# Fitting a minibinder to a hydrogenase maturation protease

An aspartate sits on a strand of our target, a negative charge beside loops rich in leucine, isoleucine and methionine. The protein is a HyaD/HybD family hydrogenase maturation endopeptidase from Myxococcia, and a 92-residue minibinder faces it with two helices.

Target sequence: MSVVVLGVGNLIMGDEGVGVRCVQALEAEGGLPEHVRLVDGGTATHAILDEVEDLEHLVIVDAVAGTRPPGTIVEYIGDQVPSAFSNRMSPHQYGINDMLAYLALLGRSPKQVTLLGVQPERVELGMELSPTVAGILPALCQQVRATVAR

Starting binder: SLRKEFDRLIDDMKYSLEYLKYHEEFSSLQEKAKERVEIVAKYLNLKLEVLENKDGKDSFYYKSKIGNVYIEIRIKKEGGGYSAELDYEYDN

Predicted starting complex, target first:
Amino acid sequence: MSVVVLGVGNLIMGDEGVGVRCVQALEAEGGLPEHVRLVDGGTATHAILDEVEDLEHLVIVDAVAGTRPPGTIVEYIGDQVPSAFSNRMSPHQYGINDMLAYLALLGRSPKQVTLLGVQPERVELGMELSPTVAGILPALCQQVRATVAR
Amino acid sequence: SLRKEFDRLIDDMKYSLEYLKYHEEFSSLQEKAKERVEIVAKYLNLKLEVLENKDGKDSFYYKSKIGNVYIEIRIKKEGGGYSAELDYEYDN
Repeated sequence: MSVVVLGVGNLIMGDEGVGVRCVQALEAEGGLPEHVRLVDGGTATHAILDEVEDLEHLVIVDAVAGTRPPGTIVEYIGDQVPSAFSNRMSPHQYGINDMLAYLALLGRSPKQVTLLGVQPERVELGMELSPTVAGILPALCQQVRATVAR
Repeated sequence: SLRKEFDRLIDDMKYSLEYLKYHEEFSSLQEKAKERVEIVAKYLNLKLEVLENKDGKDSFYYKSKIGNVYIEIRIKKEGGGYSAELDYEYDN
């Protein structure tokens, strides 16, 4: 049984880094089951293809722009994941969709894919999450833990 | 490791340049590009050395060194927007 939590996003573009920040926080906290791996995918998801082949569950964490209040956490499962990026697609999100499509082409898709998306407040140059998104980071980490425990 | 974190932030800088391509005013792009390098150097707590800084009318070239990595940024006005590129090389 193999599970990967994949954090993606751009650390220098404010809330676009929330997925990576979540993985960093989980790594620092520890306590995940041995079969769960944390992967910092950054903005270059093509470089981590070998880490996400043939999984039982892939959990992706990313900023997902939409019309919800800033800091809202939304869960997308399976076929819903590609549609999550339909409003505004950041550069690294093209890489996520390409990654998933390539795994499907190879017959190596995860058996289950979950995207935990966070509605960003601020996407501009900066190393810090907005106060709103930073404030929900503990809840996001807890939701990742619950998701991988299912 | 520091090397993996550095490689990651270099990619972050490269991808962040996509946000500059649609900026309407060239005069502010130079500072925005330099800020990317400055932010990363500060975050990594590494020395930033500016090696070349050439501001042209429709082009910008910036070469710097963060720790043991050379970083070059080139921005050029093209048609209705800009091309923006980042190249890097580790100092052996």

The binder's first helix runs past the target's Asp40, its Asn10 to Met13 loop, Thr43 and Pro91. The second lies against the target's Leu125 to Met127 loop. At each step, a script applies a few swaps to the running best. All structures and effects on binding here are a prediction model's guesses, presumably sensible but never measured.

## Step 1: L9Y + Y15F + R36M

On the first helix, Leu9 grazes the target's Ile12 and Met127, and Tyr15 rests on its Thr43. On the second, Arg36 meets its Leu125.

The trio is predicted to be helpful and becomes the running best. Phe15 adds the target's Pro91 and His92, and Met36 adds its Ile12, while Tyr9 makes only light contact. Shedding a hydroxyl and a charge probably suits these largely nonpolar surfaces, though no single swap can claim the gain.

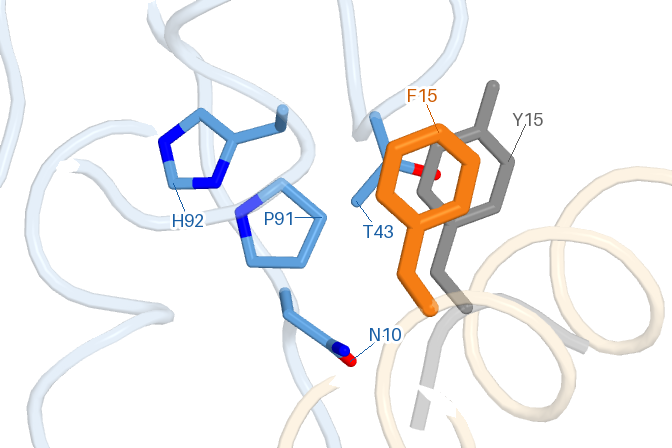
Y15F near the target's Thr43, Pro91 and His92, with the old side chain gray, the new one orange and target residues blue. Throughout, dashed lines are the polar contacts of just the one model drawn; the discussion ignores those that don't recur across predictions.

## Step 2: M13F + M36T + I39A

The binder's Met13 touches the target's Ile12, Met36 spans its Ile12 and Leu125, and Ile39 spans its Leu125 and Met127.

This variant comes out far behind in the prediction, with no reliable placement on the target. Shrinking two second-helix side chains may hollow out the hydrophobic contact, and the rigid Phe13 may fit poorly.

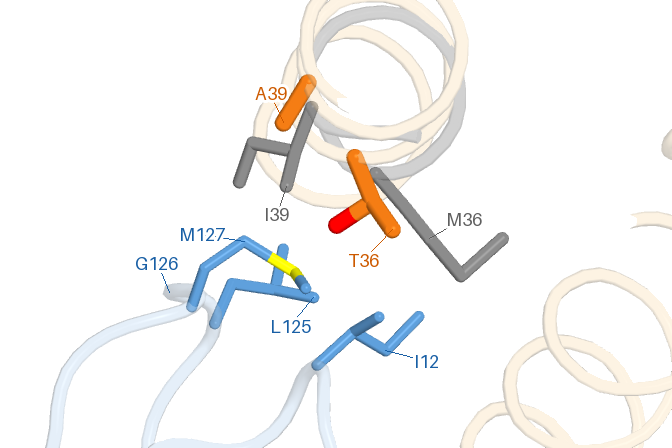
M36T + I39A laid onto the earlier design's pose, beside the target's Ile12, Leu125 and Met127.

## Step 3: E18M + Y43E

Glu18 lies against the target's Pro91, and Tyr43, on the second helix, against its Met127.

The pair comes out ahead in the prediction and is carried forward. Both new residues keep the same partners, so the contacts alone do not explain the gain. Methionine may be a better neighbour than a carboxylate for proline's nonpolar ring.

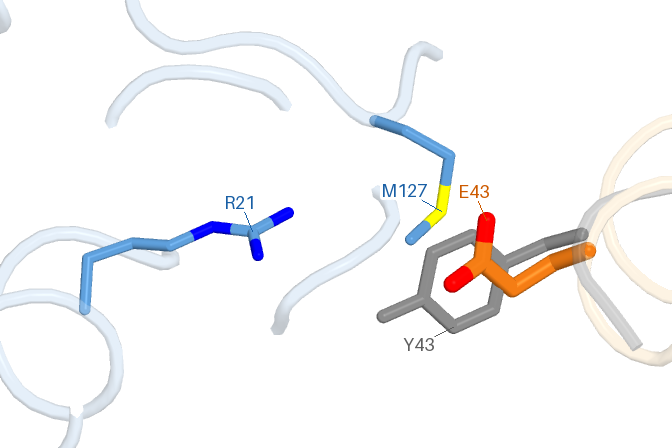
Y43E with the target's Arg21 and Met127.

## Step 4: D12E + E43V

Asp12 nestles against the target's Asn10 and Ile12, with a backbone hydrogen bond to Asn10 and another hydrogen bond to its Thr43. Glu43 touches its Met127.

The swaps are predicted to be harmless but no improvement, so the running best stands. Glu12 trades the Thr43 bond for one to the target's Leu11 backbone, plausibly an even exchange. Val43 still reaches Met127.

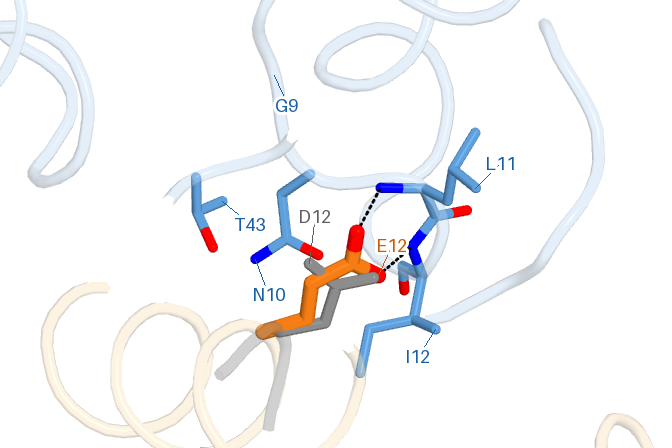
D12E among the target's Asn10, Leu11, Ile12 and Thr43.

## Step 5: D12M + M13D + S16W

Asp12 bonds to the target's Asn10 and Thr43, and the binder's Met13 leans on the target's Ile12. Ser16 hydrogen bonds to Asn10 and touches the target's own Met13.

The combination is predicted to be very harmful, and no dependable complex emerges. Likely causes include a lost polar contact, a charge beside Ile12 and a tryptophan with too little room.

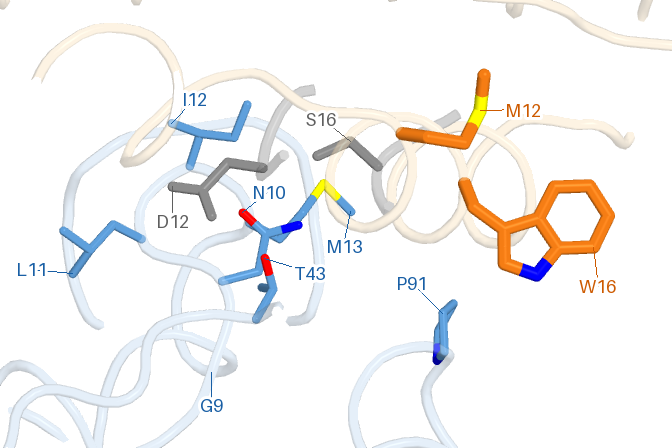
D12M + S16W laid onto the earlier design's pose, near the target's Asn10, Ile12, Met13 and Thr43.

## Step 6: F6Q + D11S + S16A + H23R

On the first helix, Phe6 and His23 have no lasting target contact, and Asp11 brushes the target's Thr43 and Ala44. Ser16 meets its Asn10 and Met13.

In the prediction this set comes out ahead, making a new running best. Ser11 hydrogen bonds to Thr43, while Ala16 gives up the Asn10 bond and settles against the target's Ile12 and Met13. Gln6 stays clear, and Arg23 skims the target's Arg88 and Met89. The new bond and a small, helix-friendly alanine may both contribute.

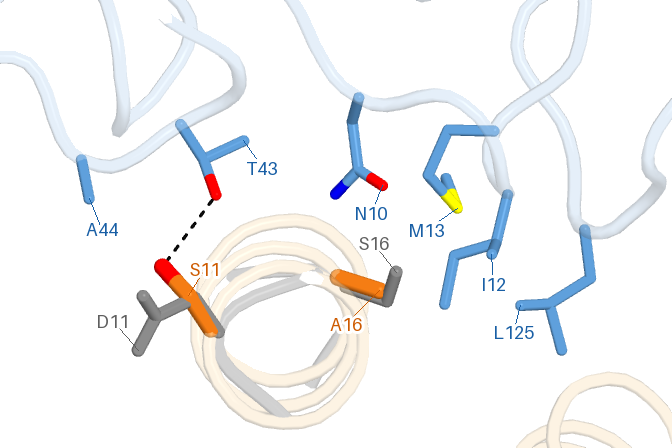
S16A + D11S with the target's Ile12, Met13, Thr43 and Ala44.

## Step 7: F15L + L20F

Phe15 covers the target's Thr43, Pro91 and His92. Farther along the helix, Leu20 bridges its Met13 and Leu125.

The prediction comes out about level, and neither swap is kept. Both replacements hold the same partners, suggesting that either hydrophobic shape can serve.

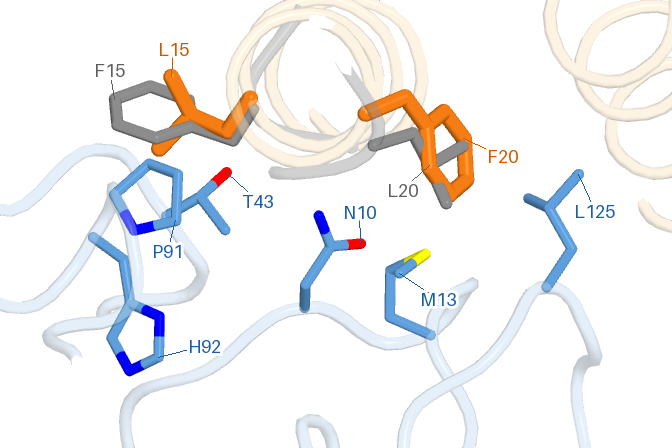
F15L + L20F near the target's Met13, Thr43, Pro91 and Leu125.

## Step 8: R8I + Y9S + E43F

Arg8 forms a salt bridge with the target's Asp40 and lies along its Leu11. Tyr9 now rests on its Leu11, Ile12 and Met127, the last shared with the binder's Glu43.

The variant falls far behind in the prediction. Phe43 retains Met127, but Ile8 and Ser9 lose steady contact with the target. Removing both the charge pair and the aromatic cover probably explains the drop.

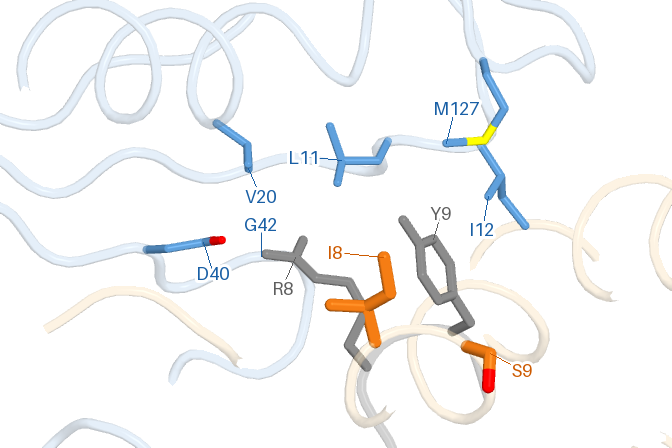
R8I + Y9S with the target's Leu11, Ile12, Asp40 and Met127.

## Step 9: F15W + R23Y + K32S + E43G

Phe15 contacts the target's Thr43, Pro91 and His92, and Arg23 skims its Arg88 and Met89. On the second helix, Lys32 meets its Leu125 and Glu43 its Met127.

Together the swaps are predicted to be harmful. Trp15 bonds to the Thr43 backbone but loses His92, and Tyr23 leans on Arg88. Ser32 and Gly43 scarcely reach their partners. That thinner coverage, plus glycine's tendency to loosen helices, may outweigh the new contacts.

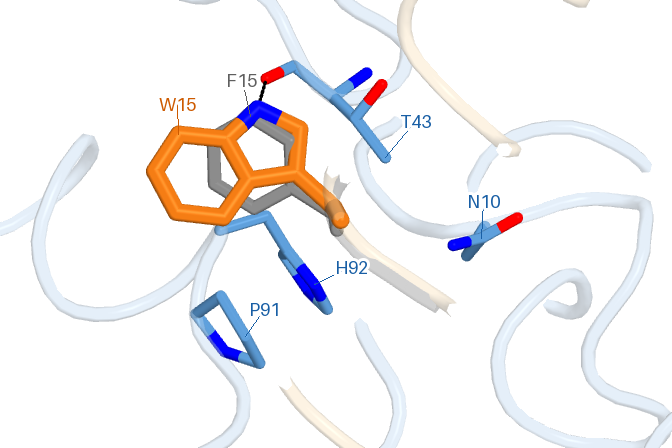
F15W beside the target's Thr43, Pro91 and His92.

## Step 10: R8Q + S11P + E35K

Arg8 engages the target's Asp40 and Leu11, Ser11 bonds to its Thr43, and Glu35 on the second helix touches its Leu125.

The predicted harm is large. Gln8 holds no steady contact, Pro11 sits on the target's Ala44 without the Thr43 bond, and Lys35 keeps Leu125. The binder's Tyr19 and Leu20 also lose contacts, so proline may distort the helix on top of the missing salt bridge.

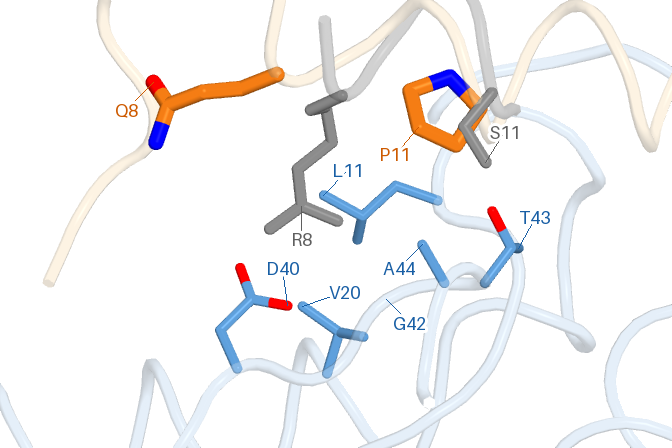
S11P + R8Q near the target's Leu11, Asp40, Thr43 and Ala44.

## Step 11: D12Q + Y19I + E35I

Asp12 bonds to the target's Asn10 and Thr43, Tyr19 spreads across its Met13, Pro91 and Val123, and Glu35 meets its Leu125.

This design comes out behind in the prediction. Gln12 touches Thr43 without bonding to it, and Ile19 misses Val123, while Ile35 keeps Leu125. A new bond from the binder's Arg23 to the Val123 backbone apparently fails to compensate.

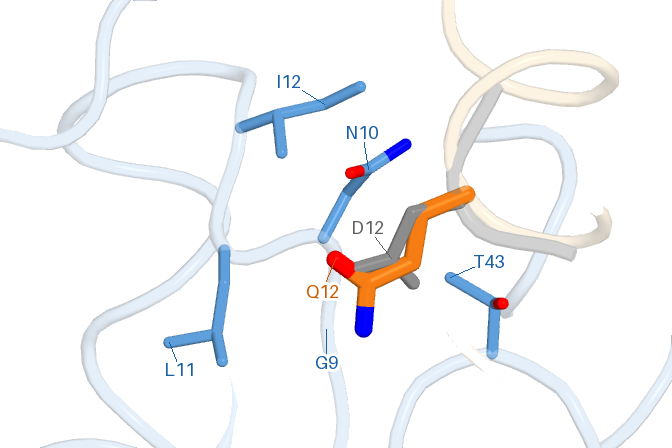
D12Q with the target's Asn10, Ile12 and Thr43.

## Step 12: L20V + E35D + M36L

All three original residues touch the target's Leu125. Leu20 also reaches its Met13, and Met36 its Ile12.

The set is predicted to be harmful. Val20 only grazes Met13, and Leu36 loses Ile12, although it and Asp35 stay on Leu125. Reach seems to matter even when the chemistry hardly changes.

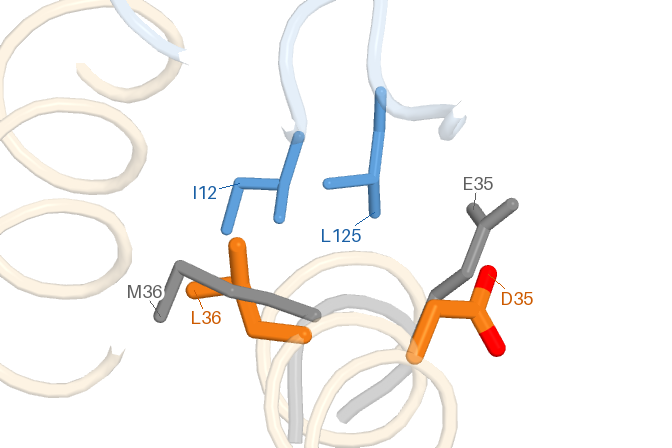
M36L + E35D beside the target's Ile12 and Leu125.

## Step 13: K32E + M36F

Lys32 lies along the target's Leu125, and Met36 links that residue with the target's Ile12.

The pair lands far behind in the prediction, leaving the binder's position uncertain. A stiff ring may not fit where flexible methionine does, but the charge reversal could also be responsible.

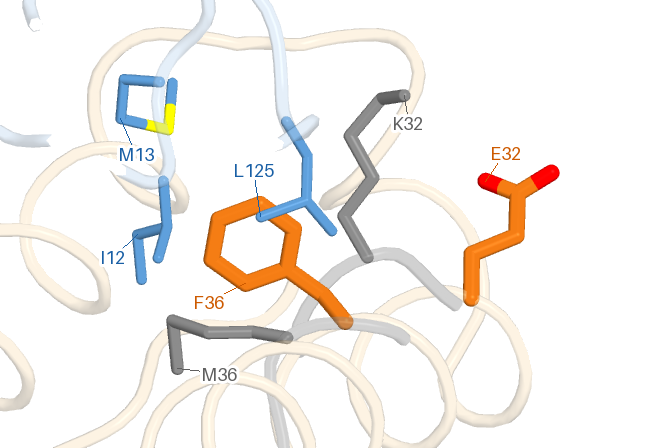
M36F + K32E with the target's Ile12, Met13 and Leu125.

## Step 14: F15L + A16H + I39L

Phe15 sits on the target's Thr43, Pro91 and His92, Ala16 on its Ile12 and Met13, and Ile39 on its Leu125 and Met127.

These swaps are predicted to be very harmful. Leu15 keeps its partners, His16 adds Leu125, and Leu39 adds the target's Gly126. However, the binder's Tyr19 loses the target's Pro91 and Val123, and Leu20 loses its Met13. Since Leu15 is tolerated in step 7, the likelier culprit is histidine propping the interface open, though Leu39 is not cleared.

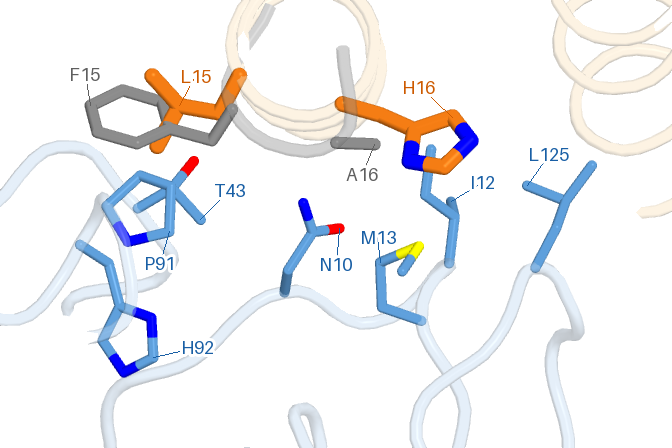
F15L + A16H near the target's Ile12, Met13, Pro91 and Leu125.

## Step 15: R8L + D12T + L20M

Arg8 pairs with the target's Asp40, Asp12 bonds to its Asn10 and Thr43, and Leu20 spans its Met13 and Leu125.

The prediction puts this variant far behind. Leu8 merely brushes the target's Ala44, Thr12 lacks the Thr43 bond, and Met20 keeps only Met13. Losing polar anchors on neighbouring helix turns is a plausible cause.

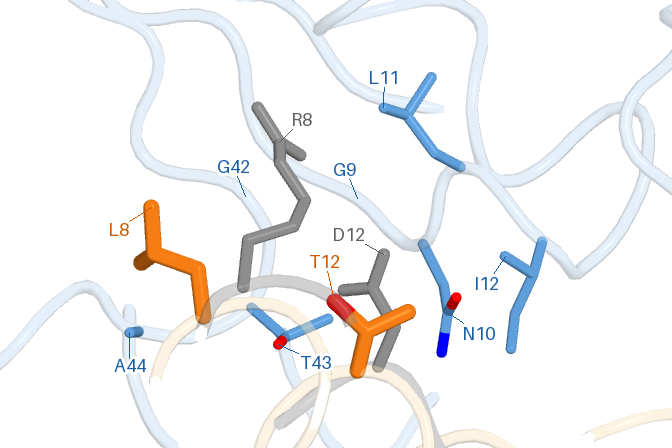
D12T + R8L with the target's Asn10, Asp40, Thr43 and Ala44.

## Step 16: D12E + L20A + E35Q

Asp12 links the target's Asn10 and Thr43. Leu20 and Glu35 share its Leu125, with Leu20 also on its Met13.

The combination comes out behind in the prediction. Glu12 again switches from Thr43 to the target's Leu11 backbone, Ala20 loses steady contact, and Gln35 only skims Leu125. Because Glu12 is tolerated in step 4, suspicion falls mainly on the shortened residue 20.

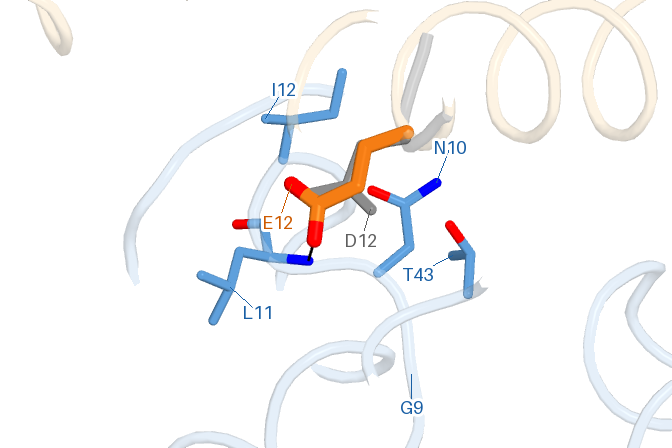
D12E beside the target's Asn10, Leu11, Ile12 and Thr43.

## Step 17: F15L + E35R

Phe15 rests against the target's Thr43, Pro91 and His92, and Glu35 against its Leu125.

The pair is predicted to be harmless, with no clear gain, and is not kept. Leu15 preserves those contacts. Arg35 adds a hydrogen bond to the Leu125 backbone while the binder's Leu20 slips off that residue, changes that may cancel.

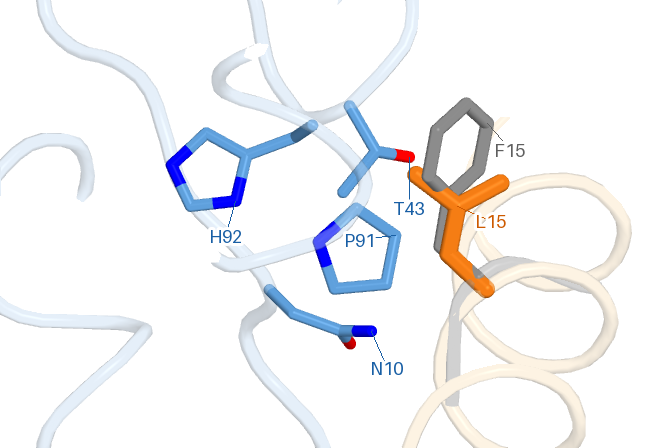
F15L with the target's Thr43, Pro91 and His92.

## What this target wants

The overall best is the design from step 6, far ahead of the start in the prediction and with a confidently modelled interface. It carries F6Q + L9Y + D11S + Y15F + S16A + E18M + H23R + R36M + Y43E.

Final binder: SLRKEQDRYISDMKFALMYLKYREEFSSLQEKAKEMVEIVAKELNLKLEVLENKDGKDSFYYKSKIGNVYIEIRIKKEGGGYSAELDYEYDN

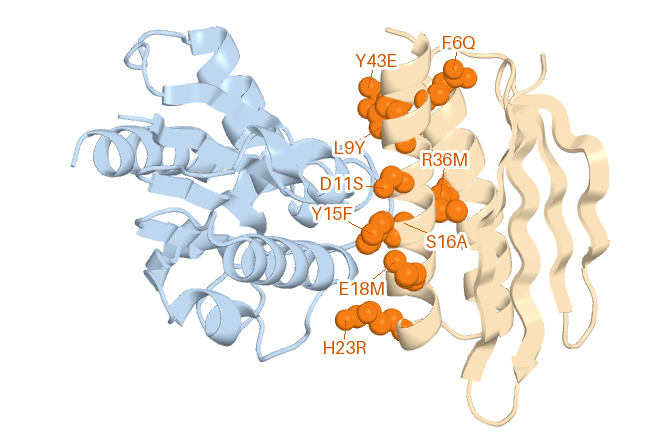
The final complex, with the target pale blue, the binder pale orange and side chains that differ from the start as orange spheres.

The predictions favor polar anchors early in the first helix: Arg8 facing the target's Asp40, Ser11 bonding to its Thr43, and an acidic residue 12 beside its Asn10. Every variant lacking Arg8 falls far behind, although each carries other swaps too.

Elsewhere they favor hydrophobic side chains of suitable size. Tyr9, a small Ala16 and a flexible Met36 surround the target's Ile12. Phe or Leu at 15, Met18 and Tyr19 cover its Pro91, while Leu or Phe at 20 and Ile39 meet its Leu125. Binder positions 35 and 43 look more forgiving, with Arg and Val respectively tolerated in place of Glu.

With the caution that swaps always come in groups here, the predictions argue against breaking the salt bridge, adding bulk at binder position 16, shortening 19 or 20, replacing Met36, or putting proline or glycine into the contact helices.